A nanobody against the head-tail adaptor of bacteriophage SPP1

The starting design is a 118-residue nanobody that sits against the SPP1 head-tail adaptor through its CDR3 loop and part of its framework.

Target sequence: MLVQLLFSIFIKIIKTKQIMAKKTFKDTDGTSFQDVVITTSVANLTKIFGEPDNNNTGEDKVNFVWDMETDEGNVFTIYDWKVGRPLDLDEPVEWHIGARSRSIASDASYEILRELGNLFD

Starting nanobody: QVQLVESGGGLVQAGGSLRLSCAASRSGVSLILMGWYRQAPGKQRELVADILSSGRTNYADSVKGRFTIARDNAKNTAYLQMNSLKPEDTAVYYCNARRKSPPYSRLWGQGTQVTVSS

A model of the two together, with the target as the first chain:
Amino acid sequence: MLVQLLFSIFIKIIKTKQIMAKKTFKDTDGTSFQDVVITTSVANLTKIFGEPDNNNTGEDKVNFVWDMETDEGNVFTIYDWKVGRPLDLDEPVEWHIGARSRSIASDASYEILRELGNLFD
Amino acid sequence: QVQLVESGGGLVQAGGSLRLSCAASRSGVSLILMGWYRQAPGKQRELVADILSSGRTNYADSVKGRFTIARDNAKNTAYLQMNSLKPEDTAVYYCNARRKSPPYSRLWGQGTQVTVSS
Repeated sequence: MLVQLLFSIFIKIIKTKQIMAKKTFKDTDGTSFQDVVITTSVANLTKIFGEPDNNNTGEDKVNFVWDMETDEGNVFTIYDWKVGRPLDLDEPVEWHIGARSRSIASDASYEILRELGNLFD
Repeated sequence: QVQLVESGGGLVQAGGSLRLSCAASRSGVSLILMGWYRQAPGKQRELVADILSSGRTNYADSVKGRFTIARDNAKNTAYLQMNSLKPEDTAVYYCNARRKSPPYSRLWGQGTQVTVSS
């Protein structure tokens, strides 16, 4: 095994190993807004995390929600708050991060921002 | 603390029926959505049916016309009537709900085994 080949494989493994938030089937009850927000579109969040729950009518306080967990398995939510109308899928929206602590919400925002950055290469 | 308590699963012959129930552990909780997902061995958990507090329903294509979801808002209880059961319906069925406030967080039940024998 060549040292350069092993080093190249190791670098590829590091570059491809993603610290990734993902959708969860864990309970998210007990989460709350932690004064952490991310600005992006429904379309961008859907591309990186898949489909949200939605009724997108503008008649509820929330149009969309993703149930999520951090790379470490800590639960959080991504949701819009009191927009008061249906969302266009491509418009920028200020998303609230719900979590059980501000530390979790901060970790979540970092992981989301990293995935958004990767989306655009 | 609110928990979802499930009942009604079991073993049934193909073509048979089962009725699942899911109740919130206490009254006074406002649930905007109640429903079921299911997970068969080696498969991903998938939506089966859900129902809004308004009564609006949504069904997976694979169960349309065979399954009916209903809810009793006063009891915070949902019911899934499963008719014309097939072996492909064999799965663990997970009740879930969203609280109306805040921030529309999701709760899961413990899961109920449904087994449909040929």

Numbering is sequential along each chain, rather than by an antibody scheme. Framework residues Tyr37, Arg45 and Trp108 pack against target Phe25. In CDR3, Arg99 and Ser105 through Leu107 meet the target loop around Thr28 and Asp29, while Arg98 and Arg106 reach target Asp53 and Asp67. Pro103 rests on target Tyr79, and Tyr104 on target Asp60 and Val62.

All structures and binding changes described here are computational predictions, not experimental observations. Each mutant is built from and compared with the reference, meaning the best design so far, which is initially the starting design.

The first mutant combines R98H and Y104R. Arg98 forms salt bridges with target Asp53 and Asp67 and packs on Val65, while Tyr104 lies against target Asp60 and Val62. The calculation strongly disfavors the pair, and no reliable binding pose emerges. Short, mostly neutral histidine is probably a poor replacement for arginine between acids, but either substitution could be responsible.

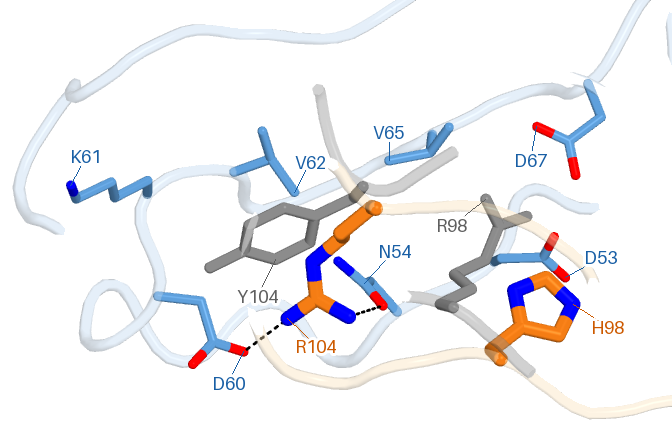
R98H and Y104R near target Asp53, Asp60, Val62 and Asp67, with old side chains gray, new ones orange and target residues blue. Throughout, dashed lines are the polar contacts of just the one model drawn; only those that persist from model to model count as bonds in the text.

R106Y and L107Y come next. Arg106 pairs with target Asp53 and Asp67 and makes backbone hydrogen bonds to Thr28 and Asp29; Leu107 packs on target Asp29. Predicted binding diminishes sharply, with no dependable placement of the nanobody. Lost charge, added bulk or both may be the cause.

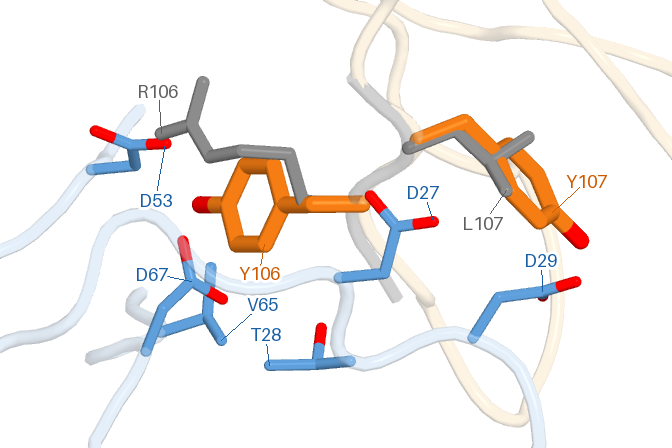
R106Y and L107Y, laid onto the reference pose, near target Thr28, Asp29, Asp53 and Asp67.

S105L replaces a serine that packs on target Thr28 and Asp29 and hydrogen-bonds to the latter. This substitution is predicted to be very damaging. The pose becomes uncertain, perhaps because leucine is too large to sit so close to the target loop.

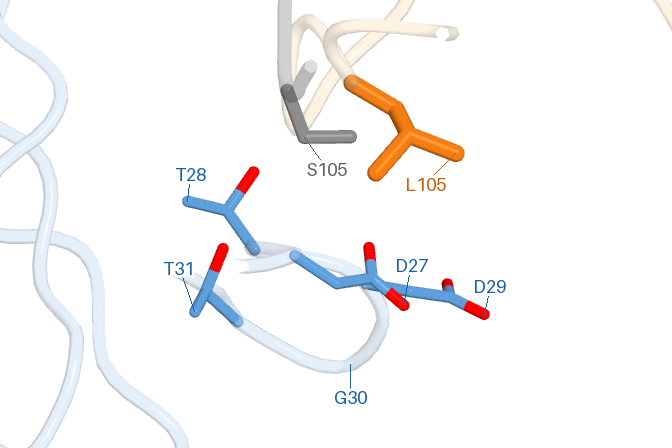
S105L beside the target loop from Asp27 to Thr31.

S105D puts an acid in place of the same serine, next to target Thr28 and Asp29. It is heavily disfavored by the calculation and yields no convincing pose. Aspartate is larger than serine and would also be expected to repel target Asp29.

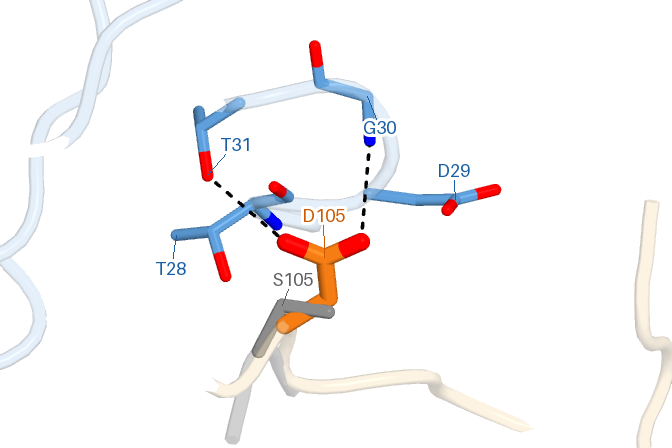
S105D beside target Thr28, Asp29, Gly30 and Thr31.

R106F changes only the arginine that links the target's Thr28 loop to Asp53 and Asp67. A large loss of binding is predicted, and the complex cannot be modelled with confidence. Phenylalanine cannot form salt bridges, which likely leaves those target acids short of a partner.

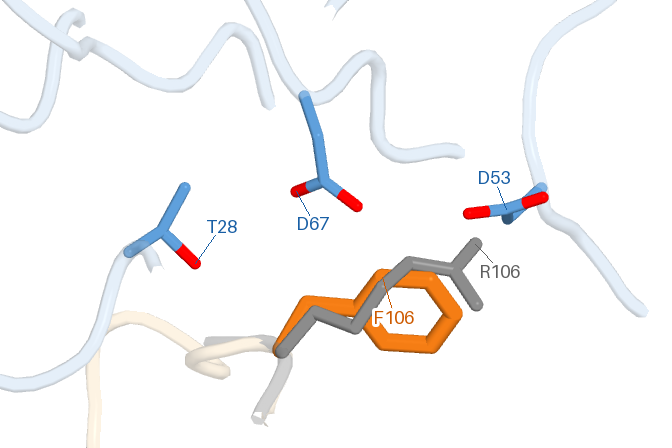
R106F with target Thr28, Asp53 and Asp67.

Y104H with R106Y alters both the ring on target Asp60 and Val62 and the arginine on target Asp53 and Asp67. The combination is predicted to be severely damaging, with no settled pose. That fits the earlier losses of Arg106, so it says little about histidine at 104.

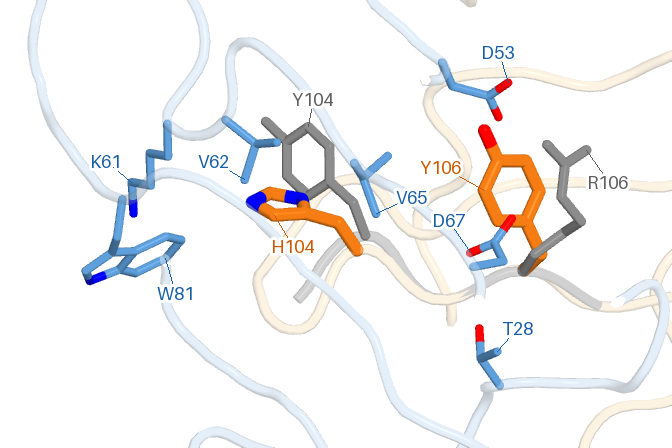
Y104H and R106Y, laid onto the reference pose, near target Asp53, Val62, Asp67 and Trp81.

S105N offers an amide where the serine hydroxyl bonds to target Asp29. The calculation disfavors it by a wide margin and finds no trustworthy pose. Since greasy, acidic and neutral polar replacements all fare alike, their greater size is the likeliest shared cause.

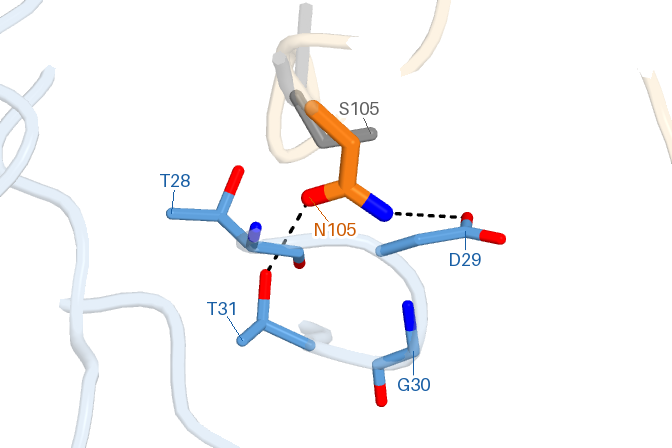
S105N next to target Thr28 through Thr31.

R106T and L107F replace the arginine paired with target Asp53 and Asp67 and the leucine on target Asp29. Binding is predicted to diminish greatly. Thr106 hydrogen-bonds to target Thr28 and Phe107 still packs on Asp29, but the salt bridges from 106 disappear, as do the hydrogen bonds from 105 and 106 to Asp29. New packing by binder Ile32, Leu52 and Pro102 apparently cannot compensate.

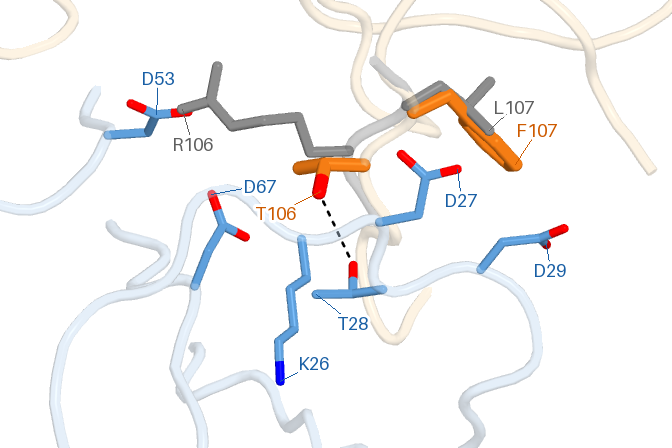
R106T and L107F with target Thr28, Asp29, Asp53 and Asp67.

Y104F removes just the hydroxyl from the tyrosine lying on target Asp60 and Val62. The calculation strongly disfavors it. The pose shifts, with Phe104 packing on target Val62, Val65, Thr77 and Tyr79. Binder Lys100 gains a salt bridge to target Asp60, but Arg98 stops packing on target Asp53 and Arg106 loses its backbone bond to target Asp29. The shift may strain these anchors, although the contacts do not show why the hydroxyl matters.

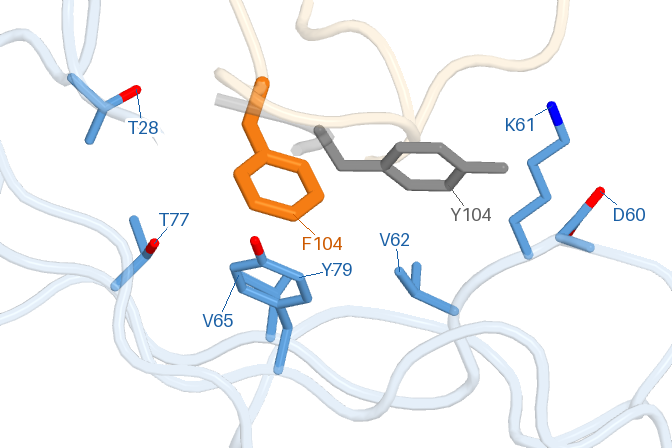
Y104F among target Asp60, Val62, Val65, Thr77 and Tyr79.

S105G deletes the side chain that packs on target Thr28 and Asp29 and bonds to Asp29. This is predicted to boost binding, and the mutant becomes the reference. Gly105 only grazes the loop, while new packing appears between binder Ile32 and target Asp60, Pro102 and target Tyr79, and Pro103 and target Ser32. Extra room or backbone freedom probably lets CDR3 settle better, outweighing the lost hydrogen bond.

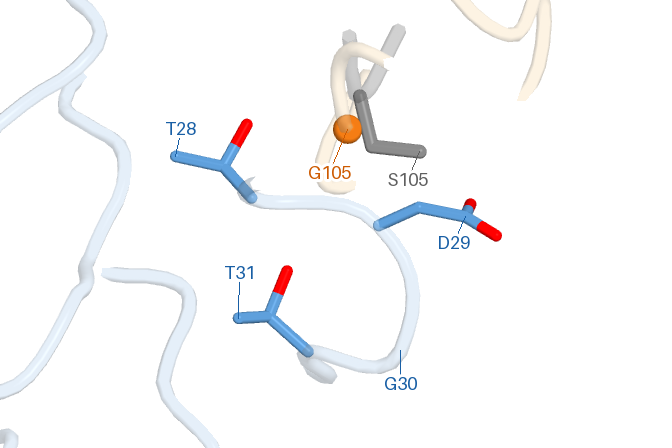
S105G alongside target Thr28, Asp29, Gly30 and Thr31.

P102F and Y104D are made on this Gly105 reference, where both original residues pack on target Tyr79 and Trp81, and Tyr104 also touches Val62 and Val65. The predicted damage is severe, and no reliable pose remains. Aspartate seems ill suited to this hydrophobic patch, though Phe102 may contribute too.

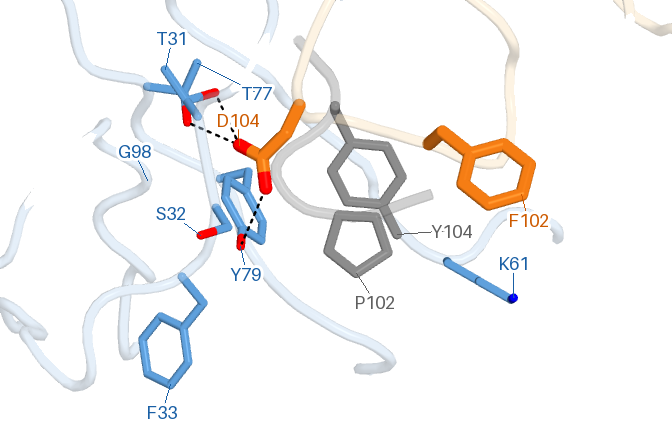
P102F and Y104D near target Ser32, Phe33, Lys61, Thr77 and Tyr79.

P102V exchanges the proline on target Tyr79 and Trp81 for a branched side chain. The calculation disfavors it. Val102 makes no lasting contact, binder Pro103 loses its hold on target Thr77 and Gly98, and binder Ile32 leaves target Asp60. The spread of these losses suggests a change in the shape of CDR3.

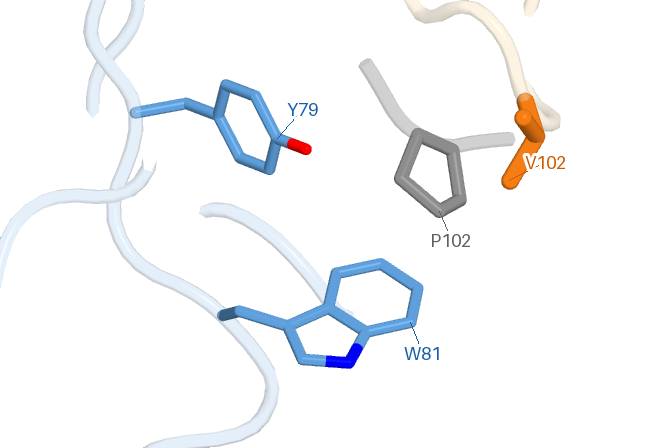
P102V with target Tyr79 and Trp81.

R98A with Y104M removes the arginine bridging target Asp53 and Asp67 and the ring on target Val62, Val65, Tyr79 and Trp81. Predicted binding is much diminished, and the nanobody has no well-defined placement. Alanine lacks the charge and methionine the flat aromatic face, but their effects cannot be separated here.

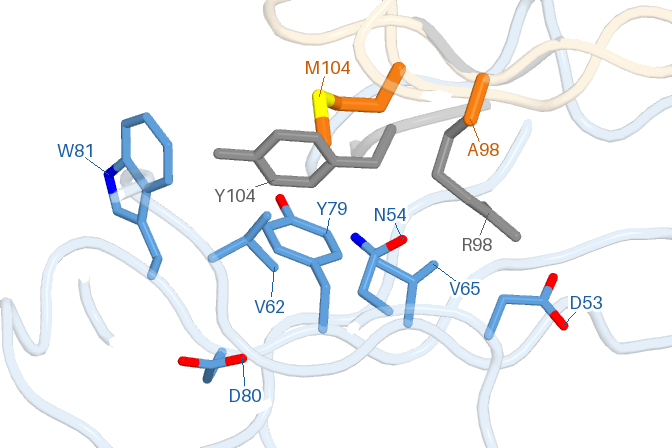
R98A and Y104M, laid onto the reference pose, near target Asp53, Val62, Val65, Tyr79 and Trp81.

G105P introduces a rigid ring where glycine skims target Thr28 and Asp29. It is predicted to be damaging. Pro105 packs on both residues, but target Asp29 loses its packing with binder Arg99 and its backbone bond with Arg106. Proline's bulk or stiffness may push its neighbors out of place.

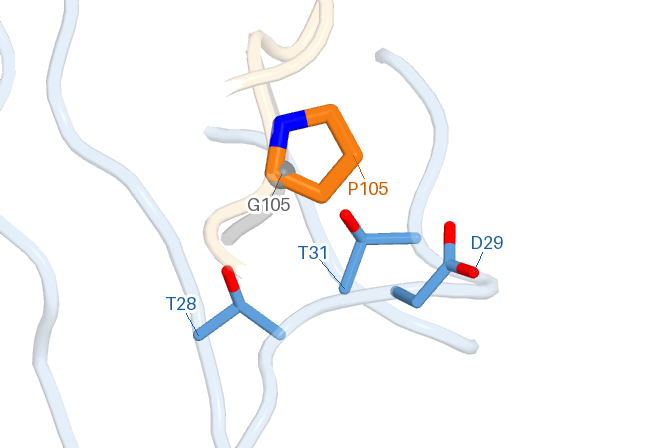
G105P against target Thr28, Asp29 and Thr31.

R106T is now made alone, on the arginine that binds the target's Thr28 loop and pairs with Asp53 and Asp67. The calculation disfavors it heavily, giving no credible pose. With small polar and aromatic replacements both costly, arginine's reach and positive charge appear to be what this site needs.

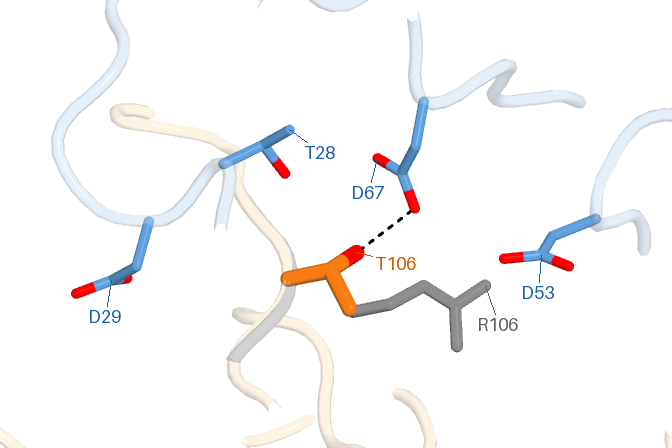
R106T with target Thr28, Asp29, Asp53 and Asp67.

R98L swaps the other arginine on target Asp53 and Asp67, which also packs on Val65, for a hydrophobic residue. Binding is predicted to diminish drastically, and the pose is left uncertain. Leucine might suit the valine but offers nothing to the acids. This single substitution suggests that Arg106 cannot satisfy them by itself.

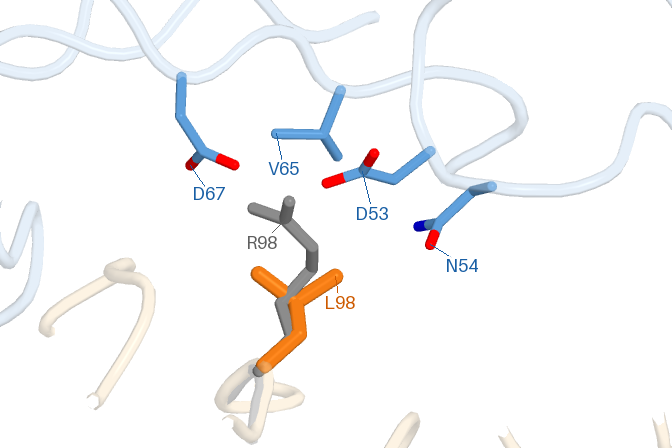
R98L, laid onto the reference pose, near target Asp53, Asn54, Val65 and Asp67.

R99G removes an arginine that packs on target Asp29 and forms a salt bridge with it. The mutant is disfavored by the calculation, though less than those at Arg98 or Arg106. Gly99 has no persistent contact with the target, so the lost charge pair is the probable cause.

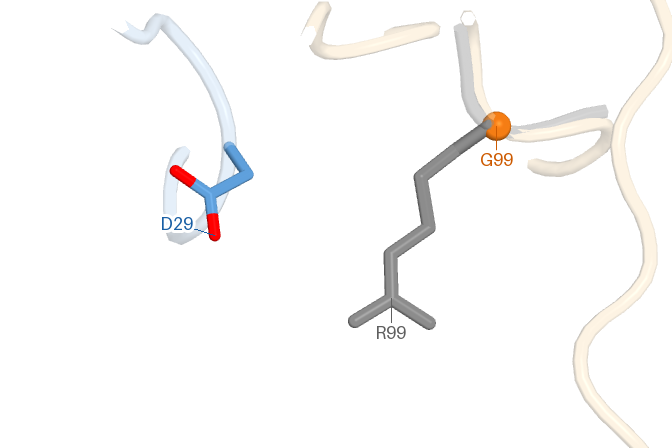
R99G opposite target Asp29.

P102E and L107G replace the proline on target Tyr79 and Trp81 and the leucine on target Asp29. The pair is predicted to be advantageous and joins Gly105 in the reference. Glu102 holds no steady contact, and Gly107 just brushes target Asp27 and Asp29. The pose shifts: binder Gln1 and Val2 reach target Asp29, and Arg56 in CDR2 hydrogen-bonds to target Asn55. Meanwhile Arg99 stops packing on Asp29, and Pro103 leaves target Thr31 and Ser32. Removing leucine may make room for the binder's N-terminus, but neither substitution can be credited alone.

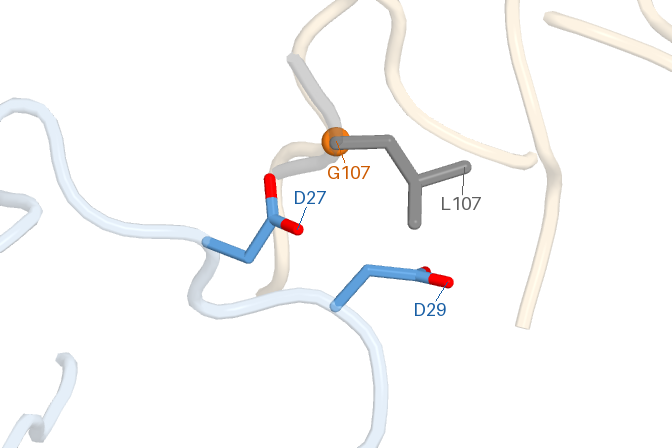
L107G next to target Asp27 and Asp29.

E102P and G105S restore the starting residues at a position that now has no steady contact and at one that grazes target Thr28 and Asp29, keeping Gly107. The calculation strongly disfavors this mutant. Pro102 returns to target Tyr79 and Trp81, Ser105 bonds to target Asp29 again, and Pro103 regains contacts. However, the hydrogen bonds of binder Val2 and Arg56 are lost, along with the Arg99 salt bridge. Gly107 thus seems insufficient to sustain the shifted arrangement.

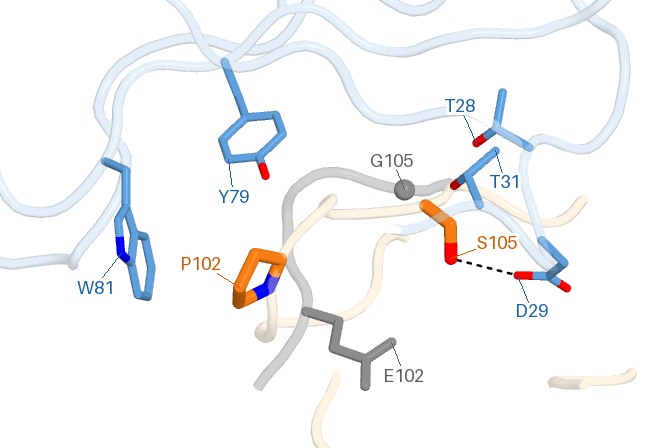
E102P and G105S with target Thr28, Asp29, Thr31, Tyr79 and Trp81.

The best design overall carries P102E, S105G and L107G. The calculation favors it greatly over the start and models its interface with confidence.

Final nanobody: QVQLVESGGGLVQAGGSLRLSCAASRSGVSLILMGWYRQAPGKQRELVADILSSGRTNYADSVKGRFTIARDNAKNTAYLQMNSLKPEDTAVYYCNARRKSEPYGRGWGQGTQVTVSS

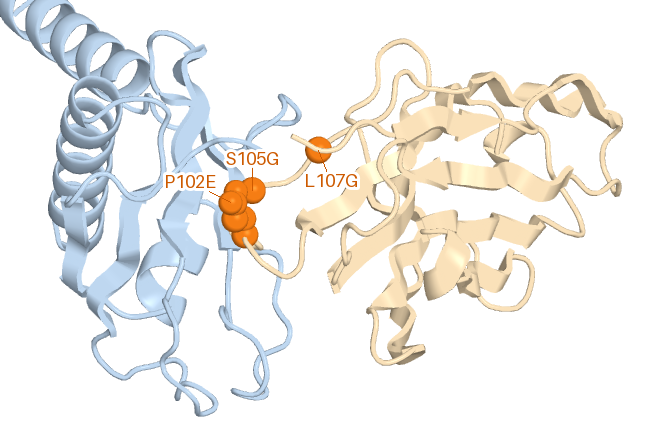
The whole final complex, with the target pale blue, the binder pale orange and the side chains that differ from the start as orange spheres.

Against this target, the predictions favor long, positively charged side chains facing its acids. Binder Arg98 and Arg106 at target Asp53 and Asp67 matter most, and Arg99 adds a useful salt bridge to target Asp29. Tyrosine is preferred at 104, where it finally packs on target Tyr79 and Trp81; even phenylalanine is disfavored on the starting design. Framework Tyr37, Arg45 and Trp108 cover target Phe25 in both the starting and final models, though none is tested by substitution.

Beside target Thr28 and Asp29, the predictions favor a close backbone approach, with glycine at 105 and main-chain hydrogen bonds from Arg106. Gly107 and Glu102 are favored as a pair, on top of Gly105. The changes to avoid are uncharged replacements for the CDR3 arginines at 98, 99 and 106, loss of Tyr104, valine at 102, and added bulk or rigidity at 105.